Mutating a nanobody against an archaeal alpha-D-phosphohexomutase C-terminal domain

The starting design is a nanobody that lies along a strand and an adjacent helix of its target, the alpha-D-phosphohexomutase C-terminal domain-containing protein from Candidatus Bathyarchaeota archaeon. All structures and binding effects described here are computed, and however plausible, none has been measured.

Target sequence: MDPKLLSEGLEKIVGKNSTTDSTYGLRVSSEDSWVLVRESGTEPVLRVTAESKRPSVAGRIVKDTLALISRVLKGRT

Starting nanobody: QVQLVESGGGLVQPGGSLRLSCAASGSIFNYLFRGWYRQAPGKQRELVAHIIFDGSTDYADSVKGRFTISRDNAKNTVYLQMNSLKPEDTAVYYCNEGGLRGEPDSADVSIELDSWGQGTQVTVSS

The predicted pose of the binder on its target:
């Protein structure tokens, strides 16, 4: 998986003034929302978790992140 | 564990058609993506077509206009319709799935990577 493509996409999903931390997976955060994409160390599983102060935004972030991950995993541009 | 069963491969003349099927069974009925890959002898495995959970599709340039991926969610099956087949399409075709545990709009989901079928041979030859 190309981490640069993933981080760029997540920054667009989370929005302006977001910050990115790649220490333990890929976390992108704004003032109100964040998303974390993390690989399991022992299983071929990705975890996607999001949180937001605004109602229903966390679910939208996860849904958009799943679409992004599908494109990145396929190795397309 | 998701089990993927491919069928529909075979021998066909150039210009002919085949329809591949990939039926999924097991504990996961939601999927992030399903796709078809192929591998010819001596070559790397390449993406042919994929469909994601929202119905969006994408194709390799070499098959655009000739191949169509589709799904039947009631049967948990994905199809690859292959028309205008060429000798260059000769390969073992593999079905692939990224499984999804959870609903796509849930705040926390898990994706099971790299579920593969055993492959089905497609041979295009005179």
């Amino acid at each position: 998986m190309d981490p640069k493509l993933l981080s760029e996409g997540l920054e667009k999903i989370v929005g302006k003034n977001s910050t990115t931390d790649s220490t333990y997976g890929l976390r992108v955060s704004s003032e109100d929302s964040w998303v974390l994409v993390r690989e399991s160390g022992t299983e071929p599983v990705l975890r996607v978790t999001a949180e937001s102060k605004r109602p229903s935004v966390a679910g939208r972030i996860v849904k958009d992140t799943l679409a992004l991950i599908s494109r990145v995993l396929k190795g397309r541009t | 564990q998701v089990q993927l069963v491919e069928s529909g491969g075979g021998l066909v003349q150039p210009g002919g058609s085949l329809r591949l099927s990939c039926a999924a069974s097991g504990s996961i009925f939601n999927y992030l993506f399903r796709g078809w890959y192929r591998q010819a002898p001596g070559k790397q495995r390449e993406l042919v077509a994929h469909i994601i959970f929202d119905g969006s599709t994408d194709y390799a340039d070499s098959v655009k206009g000739r191949f169509t991926i589709s799904r039947d969610n009631a049967k948990n099956t994905v199809y690859l319709q292959m028309n205008s087949l060429k000798p260059e399409d000769t390969a073992v075709y593999y079905c692939n799935e990224g499984g999804l545990r959870g609903e796509p709009d849930s705040a926390d989901v898990s994706i099971e990577l790299d579920s593969w079928g055993q492959g089905t041979q497609v041979t295009v030859s005179s």

Numbering is sequential along each chain, not an antibody scheme, and residues are the nanobody's unless assigned to the target. In CDR3, Ala107, Val109, Ile111 and Leu113 form backbone hydrogen bonds with target Ala50, Val48, Leu46 and Pro44, respectively, pairing like an extra beta strand. Asp108 makes a salt bridge to target Arg47. Leu32 and Phe33 of CDR1, Ile52 and Phe53 of CDR2, and Leu100 of CDR3 cover the target helix between Lys63 and Lys74. Each step is compared with the parent sequence, the best design up to that point.

The first step changes Phe33 to Trp and Gly35 to Tyr in CDR1. Phe33 rests on target Ser70, Leu73 and Lys74, while Gly35 has no consistent contact. The predicted effect is negative, and the variant cannot be placed reliably on the target. Two enlarged side chains so close together may crowd the surface facing the helix.

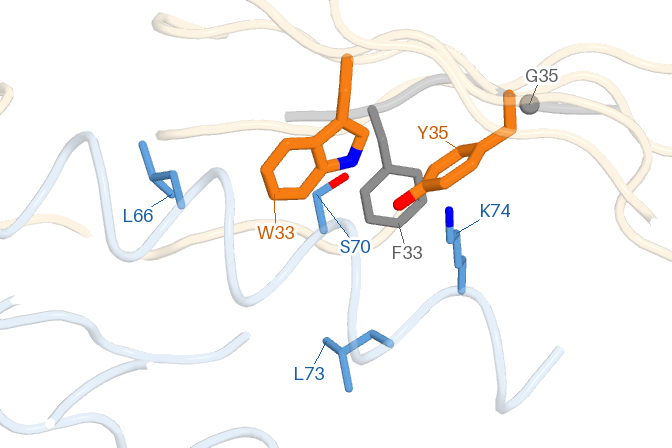
Phe33 to Trp and Gly35 to Tyr near target Leu66, Ser70, Leu73 and Lys74, with old side chains gray, new ones orange and target residues blue. In every panel, a dashed line is a polar contact in that particular model; only those that persist from model to model count as bonds in the text.

Next come Phe29 to Ser, at a CDR1 position without lasting target contact, and Ala107 to Pro, where the backbone bonds to target Ala50. Together they have a positive predicted effect, and both enter the parent sequence. Ser29 stays off the target and Pro107 keeps the bond. Proline may stiffen the start of the paired strand, although its share cannot be separated from the serine's.

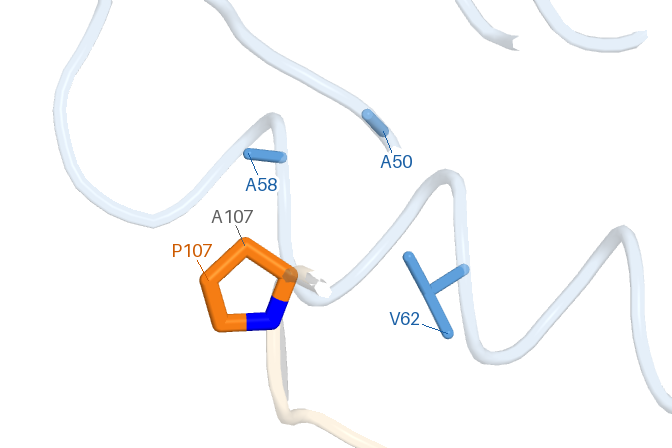
Ala107 to Pro with target Ala50, Ala58 and Val62.

Step 3 combines Pro104 to Val with Leu113 to Tyr in CDR3. The proline's backbone bonds to target Lys63, and the leucine lies against target Pro44 and Leu46. The predicted effect is strongly negative, leaving no dependable binding geometry. Tyrosine may be too large for the end of the strand, or valine may reshape the loop.

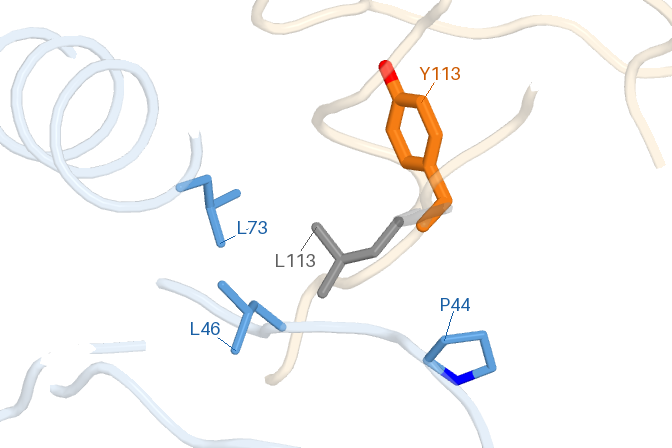
Leu113 to Tyr, overlaid on the parent's pose, with target Pro44, Leu46 and Leu73.

Step 4 changes Leu113 to Ala, along with Asp108 to Trp. Asp108 pairs with target Arg47 and hydrogen bonds to target Thr49. A large negative effect is predicted, with the binding mode unresolved. Tryptophan cannot form the salt bridge and alanine offers little nonpolar surface, so either loss could be responsible.

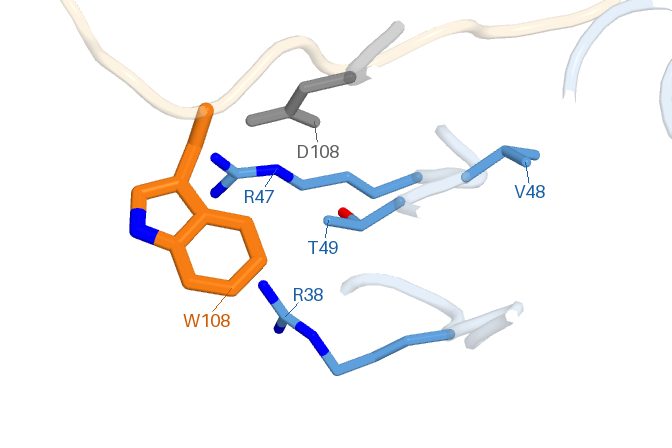
Asp108 to Trp, overlaid on the parent's pose, with target Arg38, Arg47, Val48 and Thr49.

In step 5, the mutations are Phe33 to Tyr, against target Leu73 and Lys74, and Asp105 to Tyr, at a CDR3 position that grazes target Gly59. The predicted effect is negative. Tyr33 keeps only target Leu73, while Tyr105 reaches target Lys63. The added contact apparently fails to offset a cost at one site or the other.

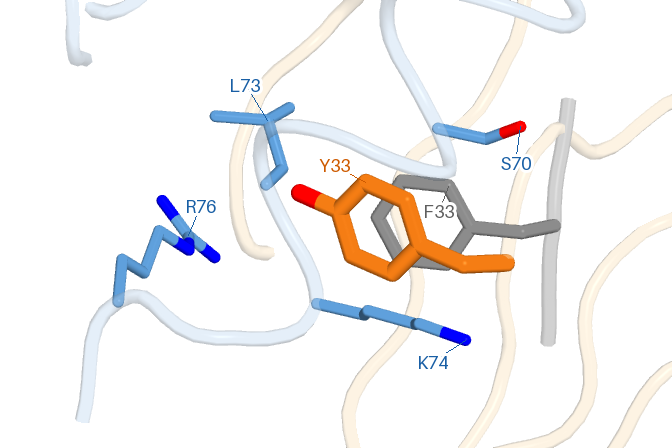
Phe33 to Tyr with target Ser70, Leu73, Lys74 and Arg76.

Step 6 introduces Asp58 to Tyr in CDR2 and Pro104 to Tyr. The aspartate forms a salt bridge with target Arg76, and the proline bonds through its backbone to target Lys63. The predicted effect is neutral, and the parent sequence stands. Both interactions give way to glancing contacts, Tyr58 with target Arg71 and Tyr104 with the helix, while framework Tyr37 gains target Thr77. Gains and losses may cancel.

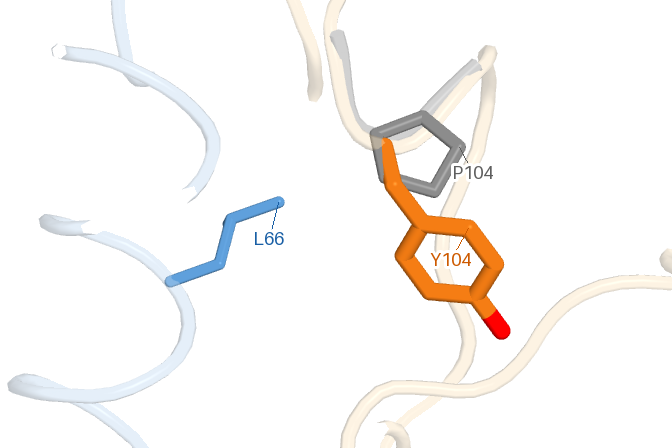
Pro104 to Tyr with target Leu66.

Step 7 swaps two residue types, Phe33 to Leu and Leu113 to Phe. These sit against target Leu73 and Lys74, and target Pro44 and Leu46, respectively. The predicted effect is sharply negative, and no trustworthy pose emerges. Both sites stay hydrophobic, which suggests that shape matters at one or both.

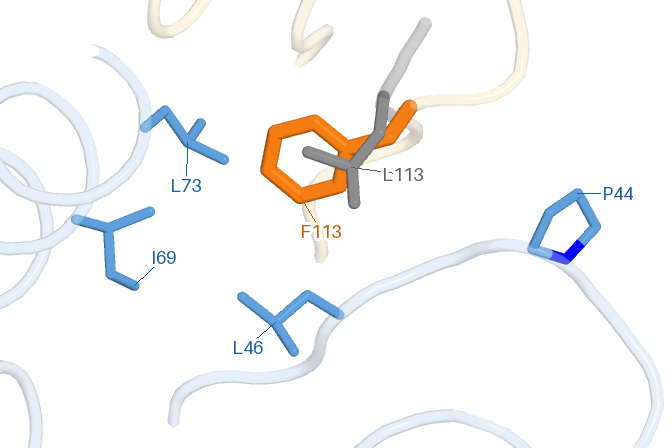
Leu113 to Phe with target Pro44, Leu46, Ile69 and Leu73.

In step 8, the mutations are Ile28 to Asn, in CDR1 with no regular partner, and Asp105 to Gly, at the edge of target Gly59. Here the predicted effect is positive, and both are carried forward. Neither gains a contact, and Val109 loses its packing against target Val48, so the contacts do not explain the result. Glycine may ease the turn leading into the strand.

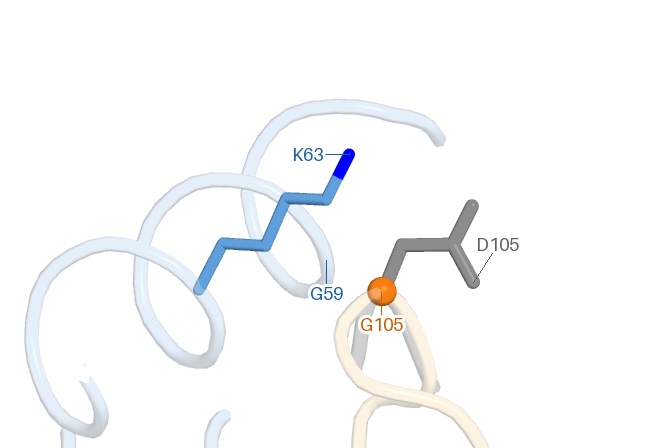
Asp105 to Gly with target Gly59 and Lys63.

Step 9 shrinks two hydrophobic residues, Ile52 to Thr and Val109 to Ala. Ile52 meets target Ser70, and the Val109 side chain meets target Val62 and Leu66. The predicted effect is large and negative, with no reliable placement. Val109 links the strand pairing to the helix, so trimming it plausibly leaves a gap, though the more polar Thr52 may contribute.

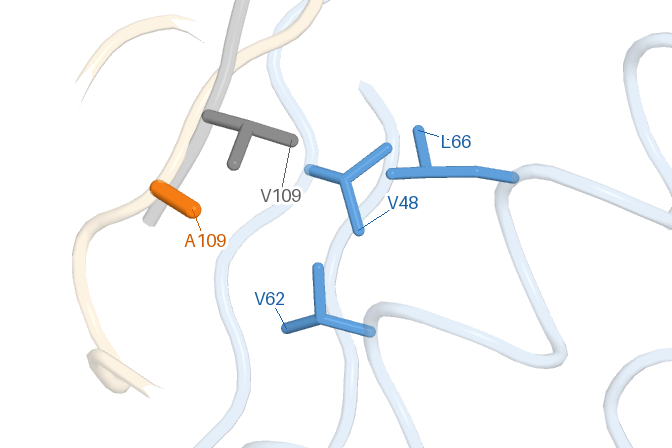
Val109 to Ala with target Val48, Val62 and Leu66.

Step 10 changes Ile52 to Arg and Asp58 to Tyr, the aspartate now being paired with target Lys74. The pair has a strongly negative predicted effect and an uncertain pose. Tyr58 was accommodated in step 6, in another background, which casts suspicion on Arg52. Adding a positive charge while removing a negative one probably suits this basic end of the helix poorly.

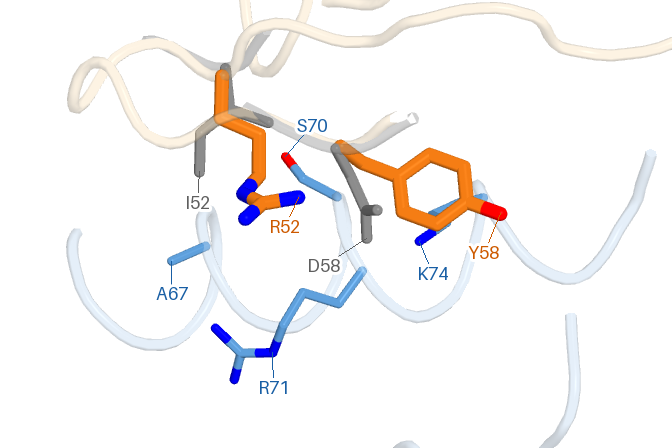
Ile52 to Arg and Asp58 to Tyr, overlaid on the parent's pose, with target Ala67, Ser70, Arg71 and Lys74.

Step 11 makes Ser106 to Gly, beside target Val62, and returns Pro107 to Ala, opposite target Ala50. The predicted effect comes out negative. The backbone bond survives, Gly106 only skims the helix, and Leu113 gains packing on target Pro44. With glycines at 105 and 106 and no proline after them, the loop may be too flexible.

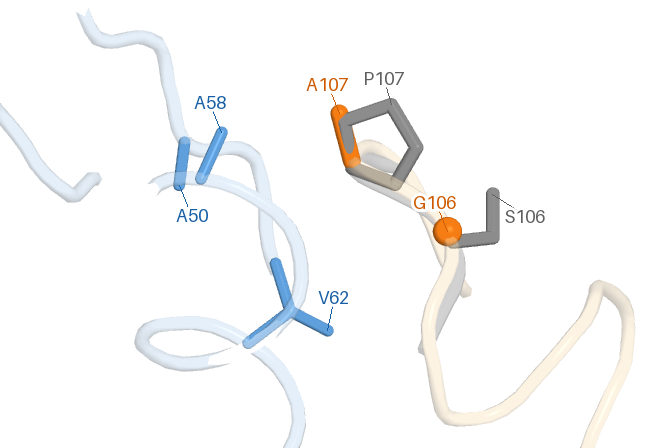
Pro107 to Ala and Ser106 to Gly with target Ala50, Ala58 and Val62.

Step 12 tests Phe53 to Leu and Leu100 to Met. Both touch target Leu66, and Phe53 also spans target Lys63 and Ala67. A negative effect is predicted. Leu53 and Met100 each reach only target Leu66, and Ile111 loses target Ile69, although Pro107 gains target Ala58. The broad aromatic ring probably covers the helix better than leucine can.

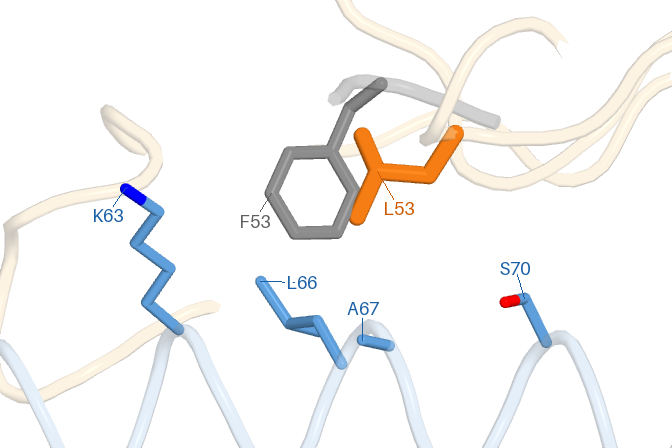
Phe53 to Leu with target Lys63, Leu66, Ala67 and Ser70.

Step 13 pairs Gly98 to Arg with Ile111 to Val in CDR3. Gly98 has no stable contact, whereas Ile111 presses on target Leu46, Leu66 and Ile69. The predicted effect is positive, and this becomes the parent sequence. Arg98 lies against target Leu73, and Val111 keeps its backbone bond but loses the side-chain packing. Phe33, Val109 and Ser110 gain packing on target Ser70, Val48 and Val45, respectively, while Ile52 loses target Ser70 and Leu113 loses its backbone bond. The arginine's long aliphatic stem may supply useful cover as the interface resettles, but neither mutation is tested alone.

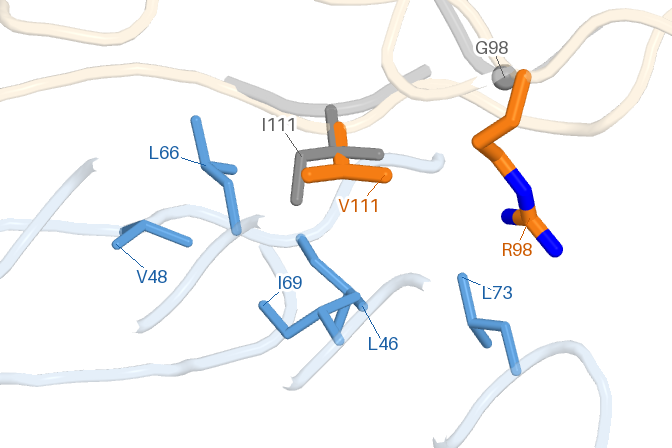
Ile111 to Val and Gly98 to Arg with target Leu46, Val48, Leu66, Ile69 and Leu73.

In step 14, the mutations are Leu32 to Phe, on target Leu66 and Ser70, and Glu112 to Tyr, in CDR3 at the fringe of target Pro44 and Val45. The predicted effect is negative. Phe32 adds target Ile69, Tyr112 settles on target Val45 and Leu113 regains its backbone bond, but Phe33 loses target Ser70. The larger ring at 32 may displace its neighbor, or the glutamate's charge may matter.

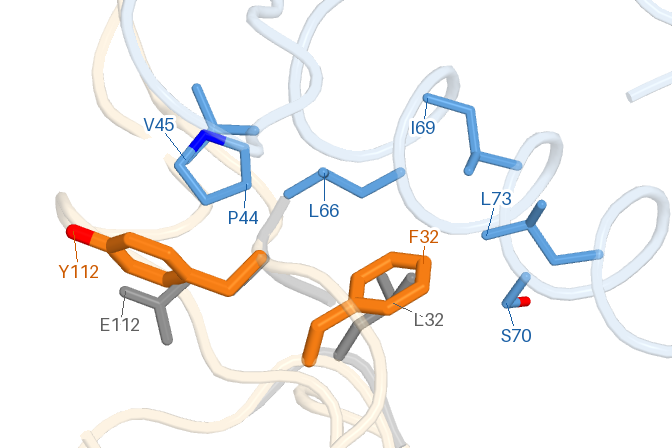
Leu32 to Phe and Glu112 to Tyr with target Pro44, Val45, Leu66, Ile69, Ser70 and Leu73.

Step 15 changes Asp58 to Glu and Pro104 to Gly. Asp58 now bridges target Lys74 and Arg76, and Pro104 lightly touches the helix. In the prediction, the effect is strongly negative. Glu58 holds only target Lys74, and Gly104 keeps the same faint contacts. Since losing the bridge to target Arg76 brought no net cost in step 6, looseness from consecutive glycines at 104 and 105 may be part of the reason.

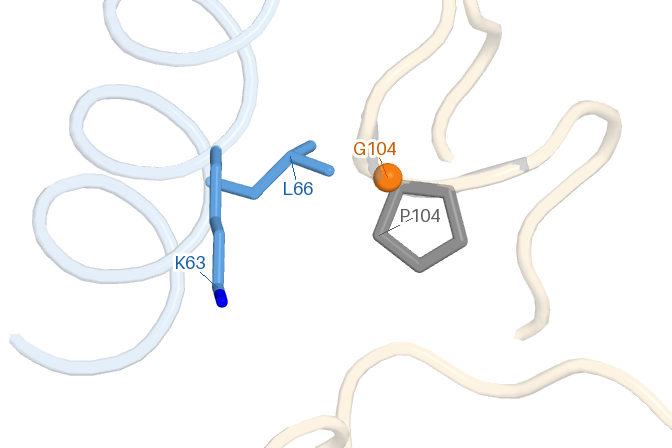
Pro104 to Gly with target Lys63 and Leu66.

Step 16 brings Tyr59 to Phe, at a CDR2 position that brushes target Arg76, and Leu113 to Ile, against target Pro44. The predicted effect is negligible, and neither is kept. Phe59 drifts out of contact, while Ile113 preserves the packing. An aliphatic residue of the same size seems an adequate substitute.

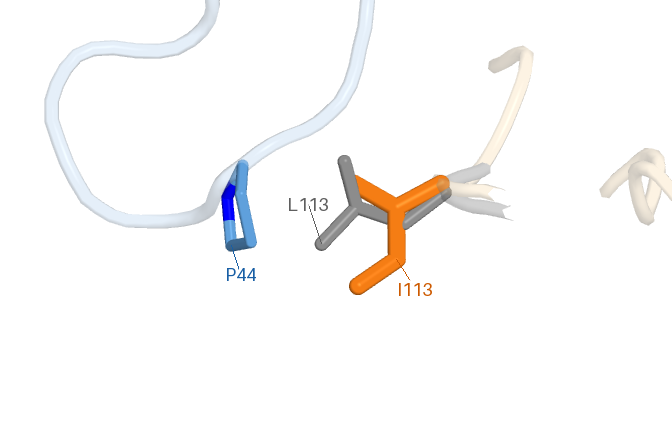
Leu113 to Ile with target Pro44.

Step 17 makes Tyr59 to Ala and Glu112 to Gln, both at positions with marginal contacts, to target Arg76 and to target Pro44 and Val45. Their predicted effect is negative. Ala59 is off the target and Gln112 sits much as before, but Phe33 loses target Ser70 and Ser110 loses target Val45. The cause is probably indirect, perhaps the missing ring's support of the nanobody fold or the lost charge.

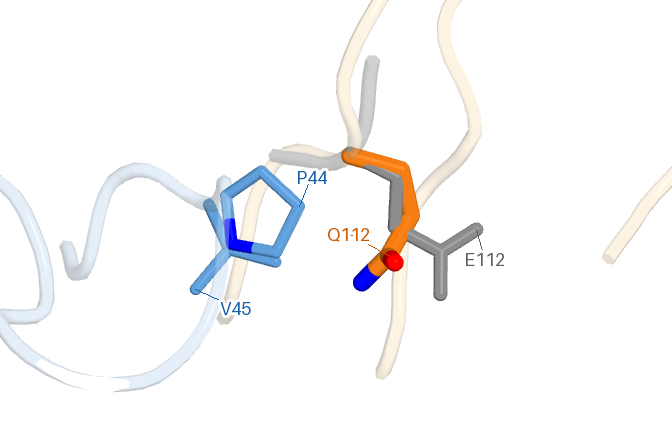
Glu112 to Gln with target Pro44 and Val45.

Step 18 introduces Leu32 to Pro and Arg98 to Pro, replacing side chains on target Leu66 and Ser70, and on target Leu73. The predicted effect is severely negative, and the complex is poorly defined. Proline shortens both side chains and constrains the backbone, which could distort either loop.

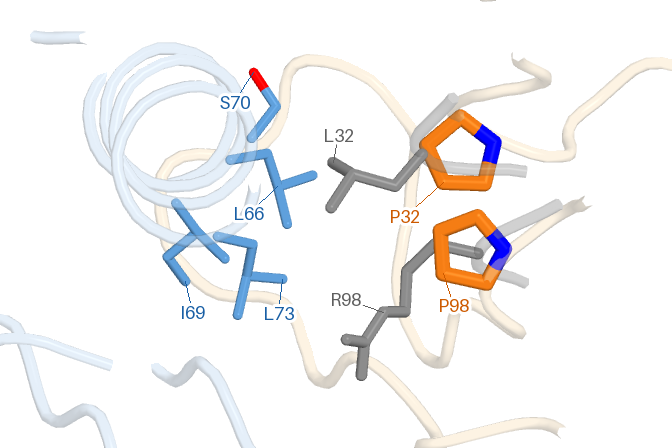
Leu32 to Pro and Arg98 to Pro, overlaid on the parent's pose, with target Leu66, Ile69, Ser70 and Leu73.

Step 19 combines Phe33 to Tyr, on target Ser70, with Ser106 to Thr, near target Val62. The predicted effect is essentially nil, so the parent sequence is retained. Tyr33 keeps its contact and Thr106 stays peripheral, while Pro107 gains target Ala58 and Val109 loses target Val48. Tyrosine thus appears acceptable at 33, hinting that Tyr105 caused the loss in step 5, although the background differs.

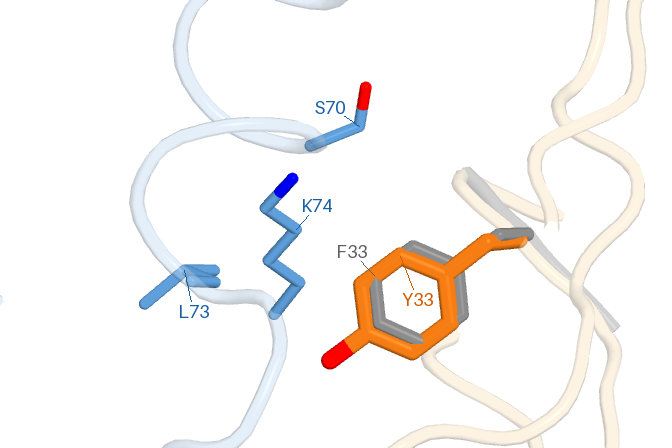
Phe33 to Tyr with target Ser70, Leu73 and Lys74.

The best design overall comes from step 13 and carries Ile28 to Asn, Phe29 to Ser, Gly98 to Arg, Asp105 to Gly, Ala107 to Pro and Ile111 to Val. Its predicted binding is much better than that of the starting design, and its interface is modelled with confidence.

Final nanobody: QVQLVESGGGLVQPGGSLRLSCAASGSNSNYLFRGWYRQAPGKQRELVAHIIFDGSTDYADSVKGRFTISRDNAKNTVYLQMNSLKPEDTAVYYCNERGLRGEPGSPDVSVELDSWGQGTQVTVSS

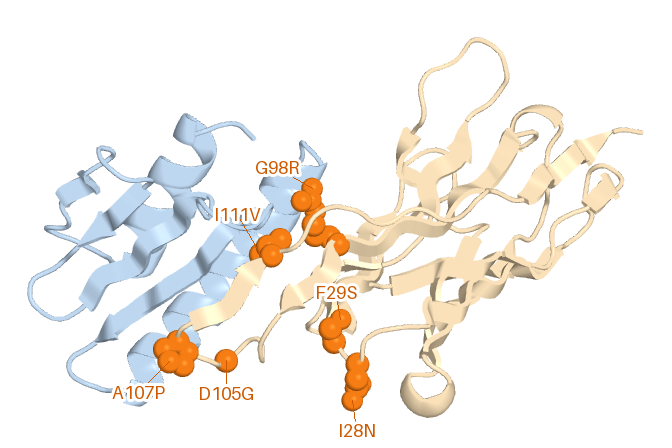
The whole final complex, with the target pale blue, the nanobody pale orange and side chains that differ from the start as orange spheres.

For this target, the predictions favor a CDR3 whose backbone at 107, 109 and 111 pairs with target Ala50, Val48 and Leu46, entered through a loop with Pro104, Gly105 and Pro107. They favor valine at 109 and 111, and leucine or isoleucine at 113 against target Pro44. The helix around target Leu66 is best covered by Leu32, Phe53 and Leu100, with phenylalanine or tyrosine at 33, isoleucine retained at 52, and the stem of Arg98 on target Leu73. Complementary charges border this patch, with Asp108 facing target Arg47, Asp58 facing target Lys74 and Arg76, and Arg101 facing target Glu43. Because the mutations come in pairs, individual preferences remain inferences. The predictions argue against extra bulk at 32 and 35, aromatic or very small residues at 113, trimming 53 or 109, positive charge at 52, proline at 32 or 98, and consecutive glycines ahead of the paired strand.